The target is an MchS3 family protein from Erwiniaceae.

Target sequence: MIRVALLLLVTSSSAHAMSLEEDLEKVTYFSWGNDGFIAQQSEGKRLYEKILSSEKSENLFLKIINSASATNESKLYAACGLSIINKNRIDEFVMARGFVTVLQGDILRKENFAGRIAKIKEKGCEG

Starting minibinder sequence: DSPAEELEELAERILEAVNRVRRSLPPGADDSVRQTMPRILRAIDEISEDSTDEDLRRAIRRVLDEPKDPEVVERFRRAFAEAGIDLPPAQ

Here is the predicted structure of the unmutated complex.
Amino acid sequence: MIRVALLLLVTSSSAHAMSLEEDLEKVTYFSWGNDGFIAQQSEGKRLYEKILSSEKSENLFLKIINSASATNESKLYAACGLSIINKNRIDEFVMARGFVTVLQGDILRKENFAGRIAKIKEKGCEG
Amino acid sequence: DSPAEELEELAERILEAVNRVRRSLPPGADDSVRQTMPRILRAIDEISEDSTDEDLRRAIRRVLDEPKDPEVVERFRRAFAEAGIDLPPAQ
């Protein structure tokens, strides 16, 4: 591996795991509005919007849904994106189990993961 | 109550304590709380059907033992105590 040119090319493909989807996979709460404590857009929503504007958005959201290491909360963001891009792909959540932490107003709450997915399929994420 | 229901109830009380800490801090006092809250939420997310209440309590204790502002640790410890959450001793 040549240190200058090949390192830039090779590390770009691997170390450019500054990939938006890998960062989104790590979020630990789902928020659609501003973070109530700071009144700022949440990190998860910010990453979601960048992915949504990508030409490969559908594939990236499907990657998150299928990722064993992705949090349930990140999969809510992916479902939001798919609800806009291709609603039928949300049905690939065959066995949504467990809970998600959601910021609603100024309060973190636990919700049923499958229940929140069902709401996203019906009404999207703007509600 | 089943063990799974008791674990869920513990997780809900932990979340209530987290919310109490979040709401008690002045605006802009957020560095260590911002770093601690996601770690607590991750511990809750990592429980499984085989996890016990003690597994969760131990995971929370490990989060609080990470180096951070002692005032933040004390705020979480107080909030957990007020919610009736006993944690194992510090390591």

All structures and binding outcomes here are computer predictions, not measurements.

## Trial 1: E8D and E12D

E8D and E12D shorten two acidic side chains on the binder's first helix, and the modelled interface improves. Binder residue 8 rests against target Phe99 both before and after. Binder Glu12 simply lay against target Lys110, whereas Asp12 forms a salt bridge with it. The shorter side chain may place its charge better, though the two mutations are not tested separately. This variant becomes the baseline.

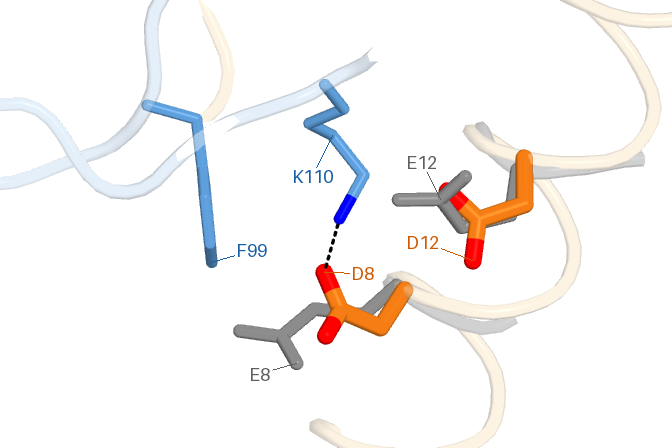
E8D and E12D beside target Phe99 and Lys110, with old side chains in gray, new ones in orange and target residues in blue. Dashes in these pictures mark polar contacts in a single prediction; the discussion ignores those that don't recur across predictions.

## Trial 2: I44L, S48D, E49P and I85V

With I44L, S48D, E49P and I85V, the design is expected to be a stronger binder. Only loop residue 49 gains a contact: the binder's glutamate had no lasting partner, while proline sits against target Arg97. Binder positions 44, 48 and 85 make no consistent contact with the target in either form. The gain cannot be assigned to any one mutation, and all four enter the baseline.

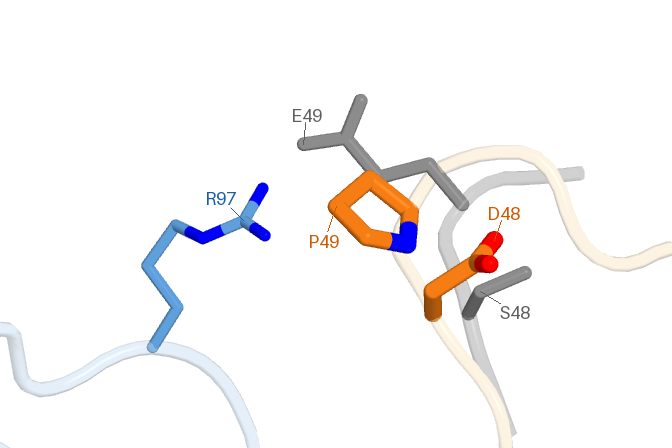
E49P and S48D, shown with target Arg97.

## Trial 3: D8E, L15V, R22Y and R34T

D8E, L15V, R22Y and R34T together make the modelled interface deteriorate sharply, leaving no reliable placement for the binder. In the baseline, binder Asp8 pairs with target Lys110, and binder Leu15 covers the target strand from Leu108 to Lys110. Binder Arg22 forms a salt bridge with target Asp106 and a hydrogen bond to its backbone, while binder Arg34 has no regular partner. Valine has less reach than leucine and tyrosine lacks arginine's charge, so several losses may add up. The baseline stays.

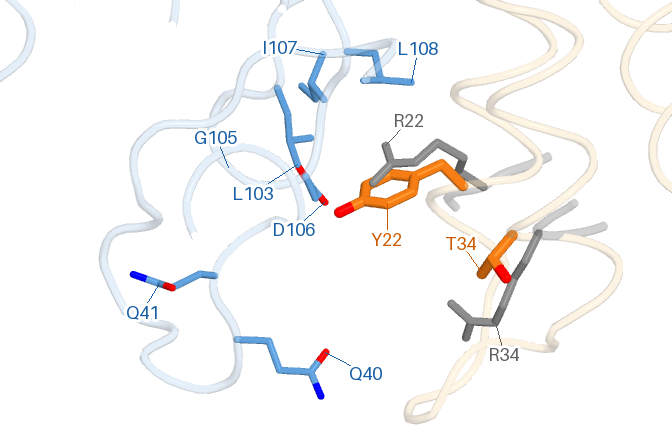
R22Y and R34T, with target residues including Leu103, Asp106, Ile107 and Leu108.

## Trial 4: L41G

The single mutation L41G gives what is expected to be a much weaker binder. Leu41, on the binder's second helix, nestles against target Thr28 and Leu108. Glycine removes that side chain entirely, and the complex can no longer be modelled with confidence. The lost nonpolar contact is a likely cause, although glycine may also loosen the helix. Leu41 is kept.

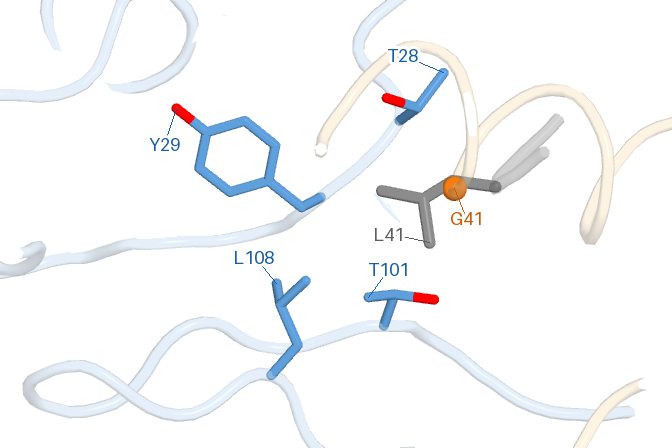
L41G amid target Thr28, Tyr29, Thr101 and Leu108.

## Trial 5: R23H and L41V

When R23H is combined with L41V, the modelled interface deteriorates. Binder Arg23 only grazed target Asp106 and Ile107, while His23 makes hydrogen bonds to Asp106, including its backbone. Binder Val41 still touches target Thr28 but trades Leu108 for Thr101, and binder Pro38 settles against Thr28. Valine is nonpolar but shorter than leucine, and losing Leu108 may cost more than the new contacts repay. Neither mutation is retained.

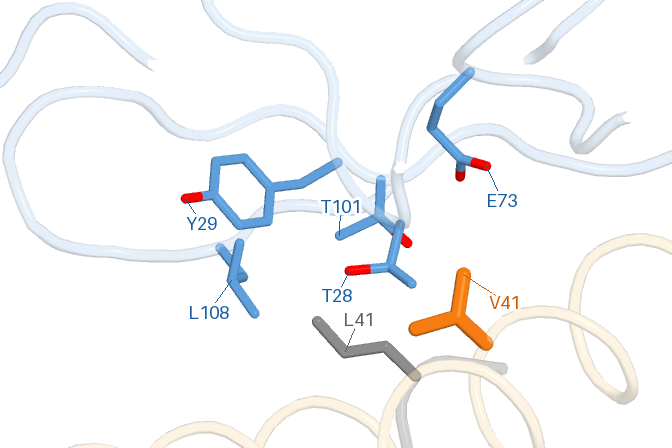
L41V with target Thr28, Tyr29, Glu73, Thr101 and Leu108.

## Trial 6: N19H and L41Q

N19H plus L41Q is expected to be a far weaker binder, with no dependable docked structure. In the baseline, binder Asn19 lies against target Leu108 and hydrogen-bonds to its backbone, an arrangement that a bulkier histidine ring may not reproduce. Binder Gln41 would bring a polar amide to the spot where leucine meets the same Leu108. Either change could be responsible, and both are discarded.

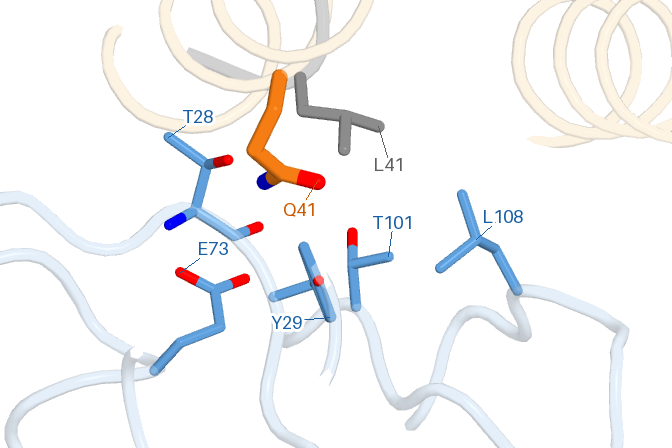
L41Q, with the variant laid onto the earlier design's pose, near target Thr28, Tyr29, Thr101 and Leu108.

## Trial 7: L15W and R42H

After L15W and R42H, the modelled interface deteriorates severely and the binder's position becomes uncertain. Binder Leu15 fits against target Leu108, Arg109 and Lys110, whereas binder Arg42 only brushes target Glu25, Thr28, Ser69 and Thr71. That makes position 15 the likelier culprit, since tryptophan may be too large for the space. Together with the valine in trial 3, this hints at a preference for leucine's size, though neither substitution is isolated. The baseline is unchanged.

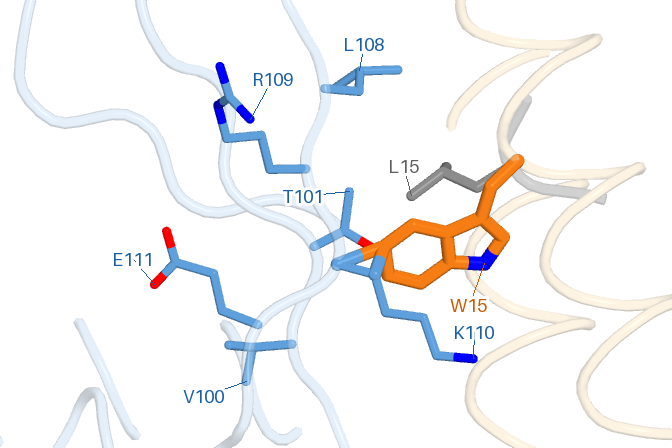
L15W beside target residues including Thr101, Leu108, Arg109 and Lys110.

## Trial 8: D8L and V18A

The variant carrying D8L and V18A is expected to be a much weaker binder. Binder Asp8 both touches target Phe99 and pairs with Lys110; leucine could suit the aromatic ring but cannot supply the charge. Binder Val18 has only a marginal contact with target Leu108, though trimming it to alanine might disturb the binder's own core. No trustworthy complex emerges to separate these explanations, and the pair is dropped.

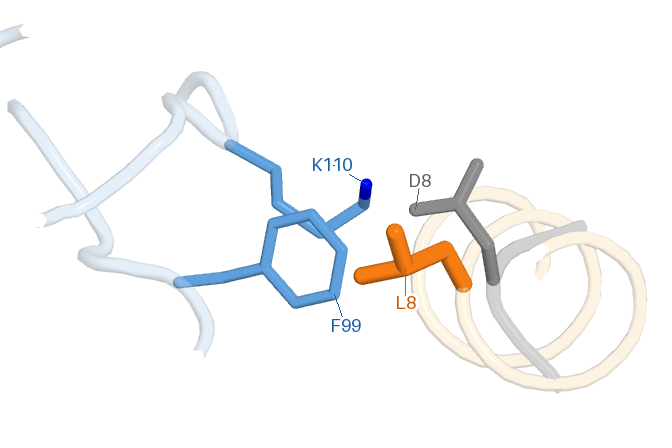
D8L, with the variant laid onto the earlier design's pose, next to target Phe99 and Lys110.

## Trial 9: R22E

R22E alone causes the modelled interface to deteriorate drastically, with no convincing binding arrangement left. Binder Arg22 lies along target Leu108 and engages both the charge and the backbone of Asp106. Glutamate cannot donate that hydrogen bond, and it would put a negative charge near another. This position therefore seems to need a long, positive hydrogen-bond donor, which also fits the result with tyrosine in trial 3. Arg22 remains in the baseline.

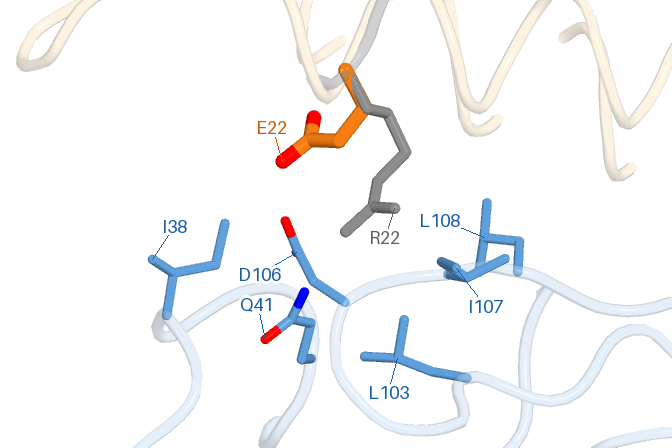
R22E, with the variant laid onto the earlier design's pose, among target residues including Asp106, Ile107 and Leu108.

## Trial 10: D12W and D45S

Introducing D12W and D45S yields a design expected to be a weaker binder. Binder Trp12 still leans on target Lys110, but the salt bridge is gone. Binder Ser45 replaces an aspartate that sat close to the like-charged target Glu73, and it hydrogen-bonds to that residue instead. Elsewhere, binder Asn19 and Pro49 pick up target Ile107 and Gly98 respectively, while binder Leu41 loses target Thr28. The serine looks helpful locally, so the missing salt bridge is a plausible cause. Neither mutation is carried forward.

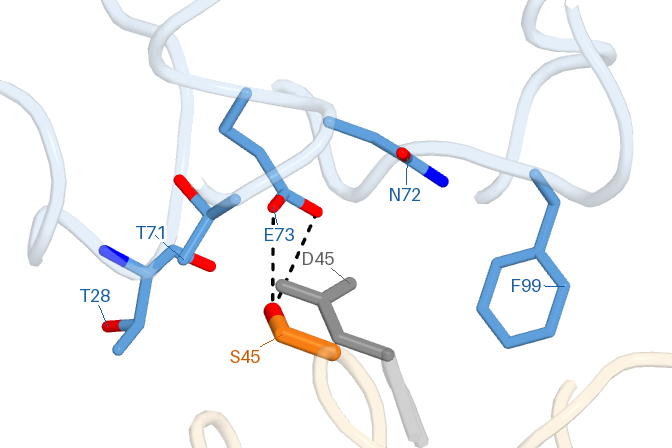
D45S with target Thr28, Thr71, Asn72, Glu73 and Phe99.

## Trial 11: L41N and D45N

Under L41N and D45N, the modelled interface deteriorates greatly, and the binder finds no well-defined position. Binder Asn45 would remove the charge facing target Glu73, which seems harmless in itself. Binder Asn41, however, is a short polar replacement for the leucine that touches target Thr28 and Leu108. The other substitutions at position 41 point to this as the more probable problem. The baseline holds.

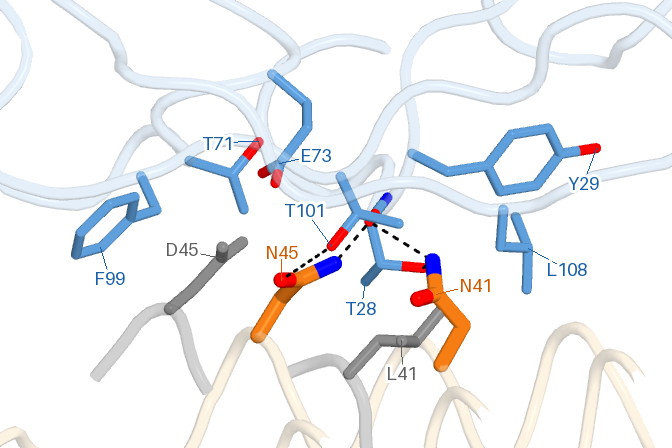
D45N and L41N, with target residues including Thr28, Tyr29, Glu73 and Leu108.

## Trial 12: P38E and P49E

P38E and P49E replace two prolines, and the result is expected to be a stronger binder. Binder residue 38 only skims target Thr28 in either form, though glutamate generally suits a helix better. Binder Glu49 exchanges proline's contact with target Arg97 for a hydrogen bond to the backbone of Gly98. Meanwhile, binder Asp48 and Asp50 form salt bridges with Arg97. Better charge pairing or a more regular helix could explain the gain, and both mutations join the baseline.

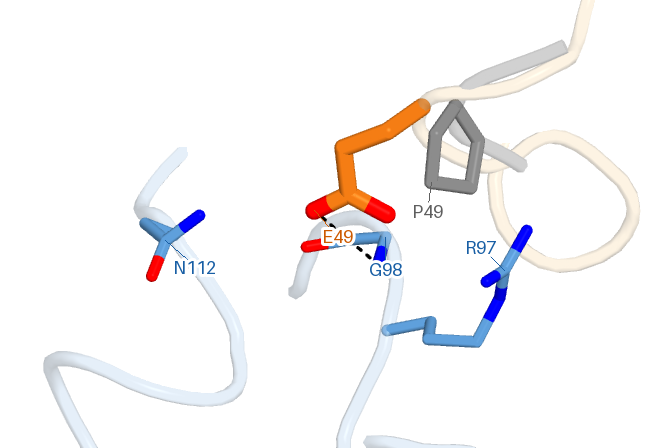
P49E, with the old binder laid onto the new pose, near target Arg97, Gly98 and Asn112.

## Trial 13: I14V and D45A

The modelled interface improves with I14V and D45A. Binder residue 14 has no persistent target contact before or after. Binder Ala45 only lightly touches target Thr28, Thr71 and Glu73, but it removes the negative charge beside Glu73.

Other contacts shift too. Binder Ala11, Asp12 and Leu41 gain close contact with target Phe99, Lys110 and Leu108, respectively. Leu41 leaves target Thr28, and the binder loses its Asp48 salt bridge to Arg97 and its Glu49 hydrogen bond to Gly98. Relief of repulsion is a reasonable explanation, but not a proven one: serine and asparagine also removed the charge, in variants whose other mutations may have masked the benefit. This pair is adopted.

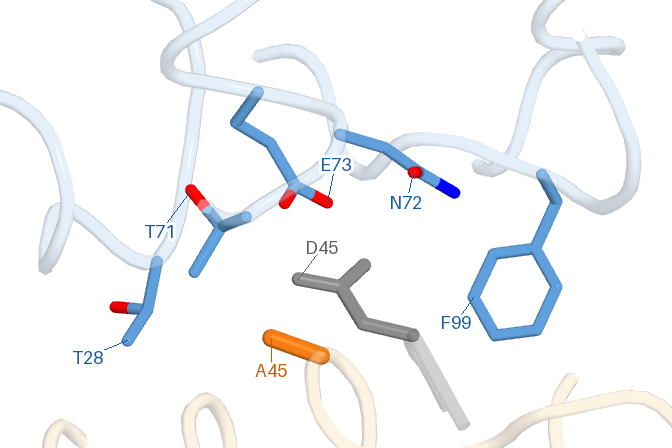
D45A with target Thr28, Thr71, Asn72, Glu73 and Phe99.

## Trial 14: M37Q

M37Q, made on its own, is expected to give a stronger binder. Neither the baseline's Met37 nor the new Gln37 holds a consistent contact with the target, although neighbouring binder Glu38 now rests against target Thr28. The effect may be indirect, as the contacts at position 37 do not explain it. Gln37 becomes part of the baseline.

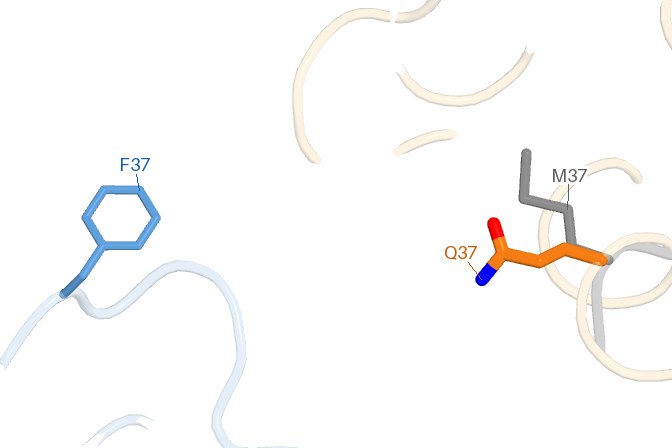
M37Q, shown with target Phe37.

## Trial 15: E49P

With E49P as the only mutation, the modelled interface is essentially unchanged. In the current baseline, binder Glu49 forms a salt bridge with target Arg97. Proline lies against that arginine instead, and binder Asp50 takes over the charge pairing, which may compensate. This suggests that the gains in trials 2 and 12 owed much to the accompanying mutations. The baseline keeps Glu49.

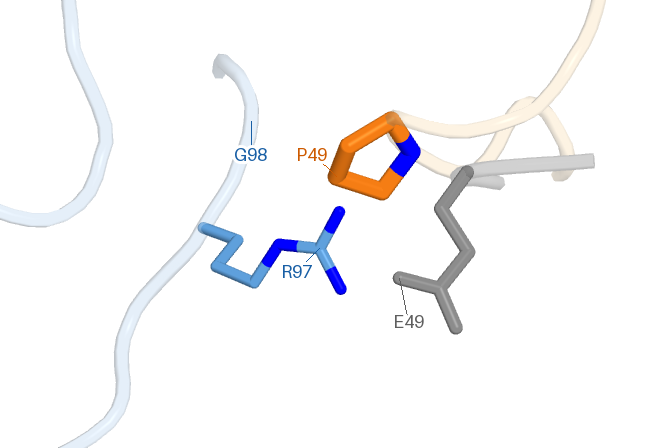
E49P next to target Arg97 and Gly98.

## Trial 16: E49M

The E49M variant is expected to bind about as well as the baseline. Binder Met49 makes only glancing contact with target Arg97, and no new salt bridge replaces the one glutamate made. That pairing thus appears dispensable, perhaps because surrounding water weakens the attraction between charges on a loop. Glu49 stays in place.

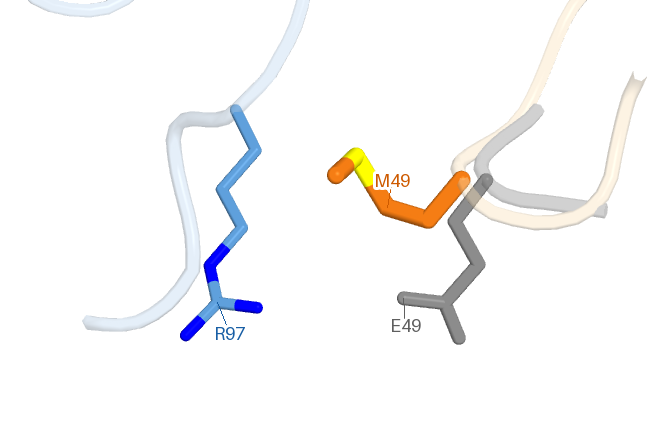
E49M beside target Arg97.

## Trial 17: L41H and R42Y

Pairing L41H with R42Y makes the modelled interface deteriorate steeply, and no credible complex is predicted. By now binder Leu41 sits against target Tyr29 and Leu108, while binder Arg42 lies on target Thr28 and hydrogen-bonds to the backbone of Lys26. Histidine would put a polar ring into a largely nonpolar contact, and tyrosine may be unable to mimic arginine's flexible reach. Both could contribute, and neither is kept.

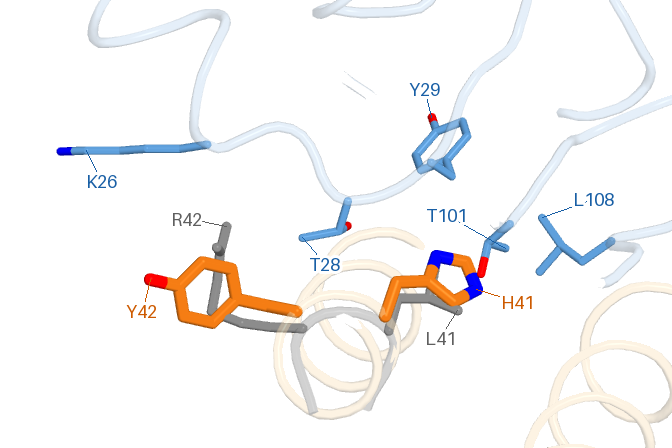
L41H and R42Y with target Lys26, Thr28, Tyr29, Thr101 and Leu108.

## What the predictions favor

The best design is the one from trial 14. It has a confidently modelled interface and is expected to be a much stronger binder than the starting design. It carries E8D, E12D, I14V, M37Q, P38E, I44L, D45A, S48D and I85V, with position 49 back at its original glutamate.

Final sequence: DSPAEELDELADRVLEAVNRVRRSLPPGADDSVRQTQERILRALAEIDEDSTDEDLRRAIRRVLDEPKDPEVVERFRRAFAEAGVDLPPAQ

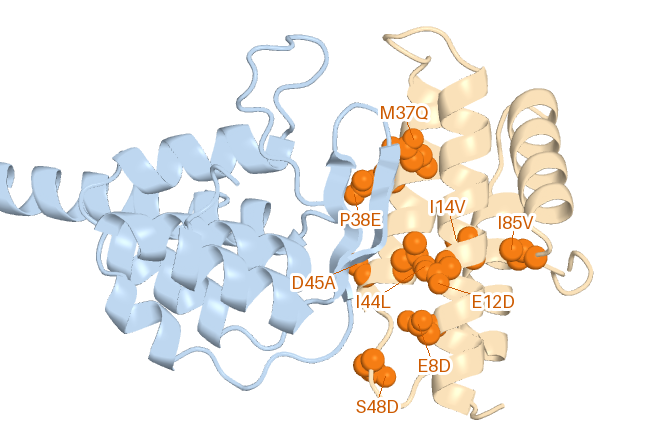
The whole final complex, with the target in pale blue, the binder in pale orange and side chains that differ from the start as orange spheres.

The predictions favor a binder that surrounds target Leu108 with medium-sized nonpolar side chains and sets complementary charges on either side. Binder Leu15 covers target Thr101 and the strand from Leu108 to Lys110, while binder Leu41 spans target Tyr29 and Leu108. Binder Asn19 and Arg22 hydrogen-bond to the target backbone at Leu108 and Asp106, respectively. Binder Asp8 and Asp12 supply short acidic partners for target Lys110.

Around this centre, binder Ala11, Leu44 and Ile47 give target Phe99 nonpolar company. Binder Glu38 and Arg42 make hydrogen bonds to target Thr28 and the Lys26 backbone, respectively. A small neutral residue appears to suit binder position 45, near target Glu73, while position 49 tolerates glutamate, proline or methionine.

The clearest things to avoid, each shown by a single mutation, are removing the side chain at binder position 41 and reversing the charge at position 22. Evidence from combined mutations also argues against shorter or polar residues at 41, resizing Leu15, and giving up the acidic side chains that face target Lys110.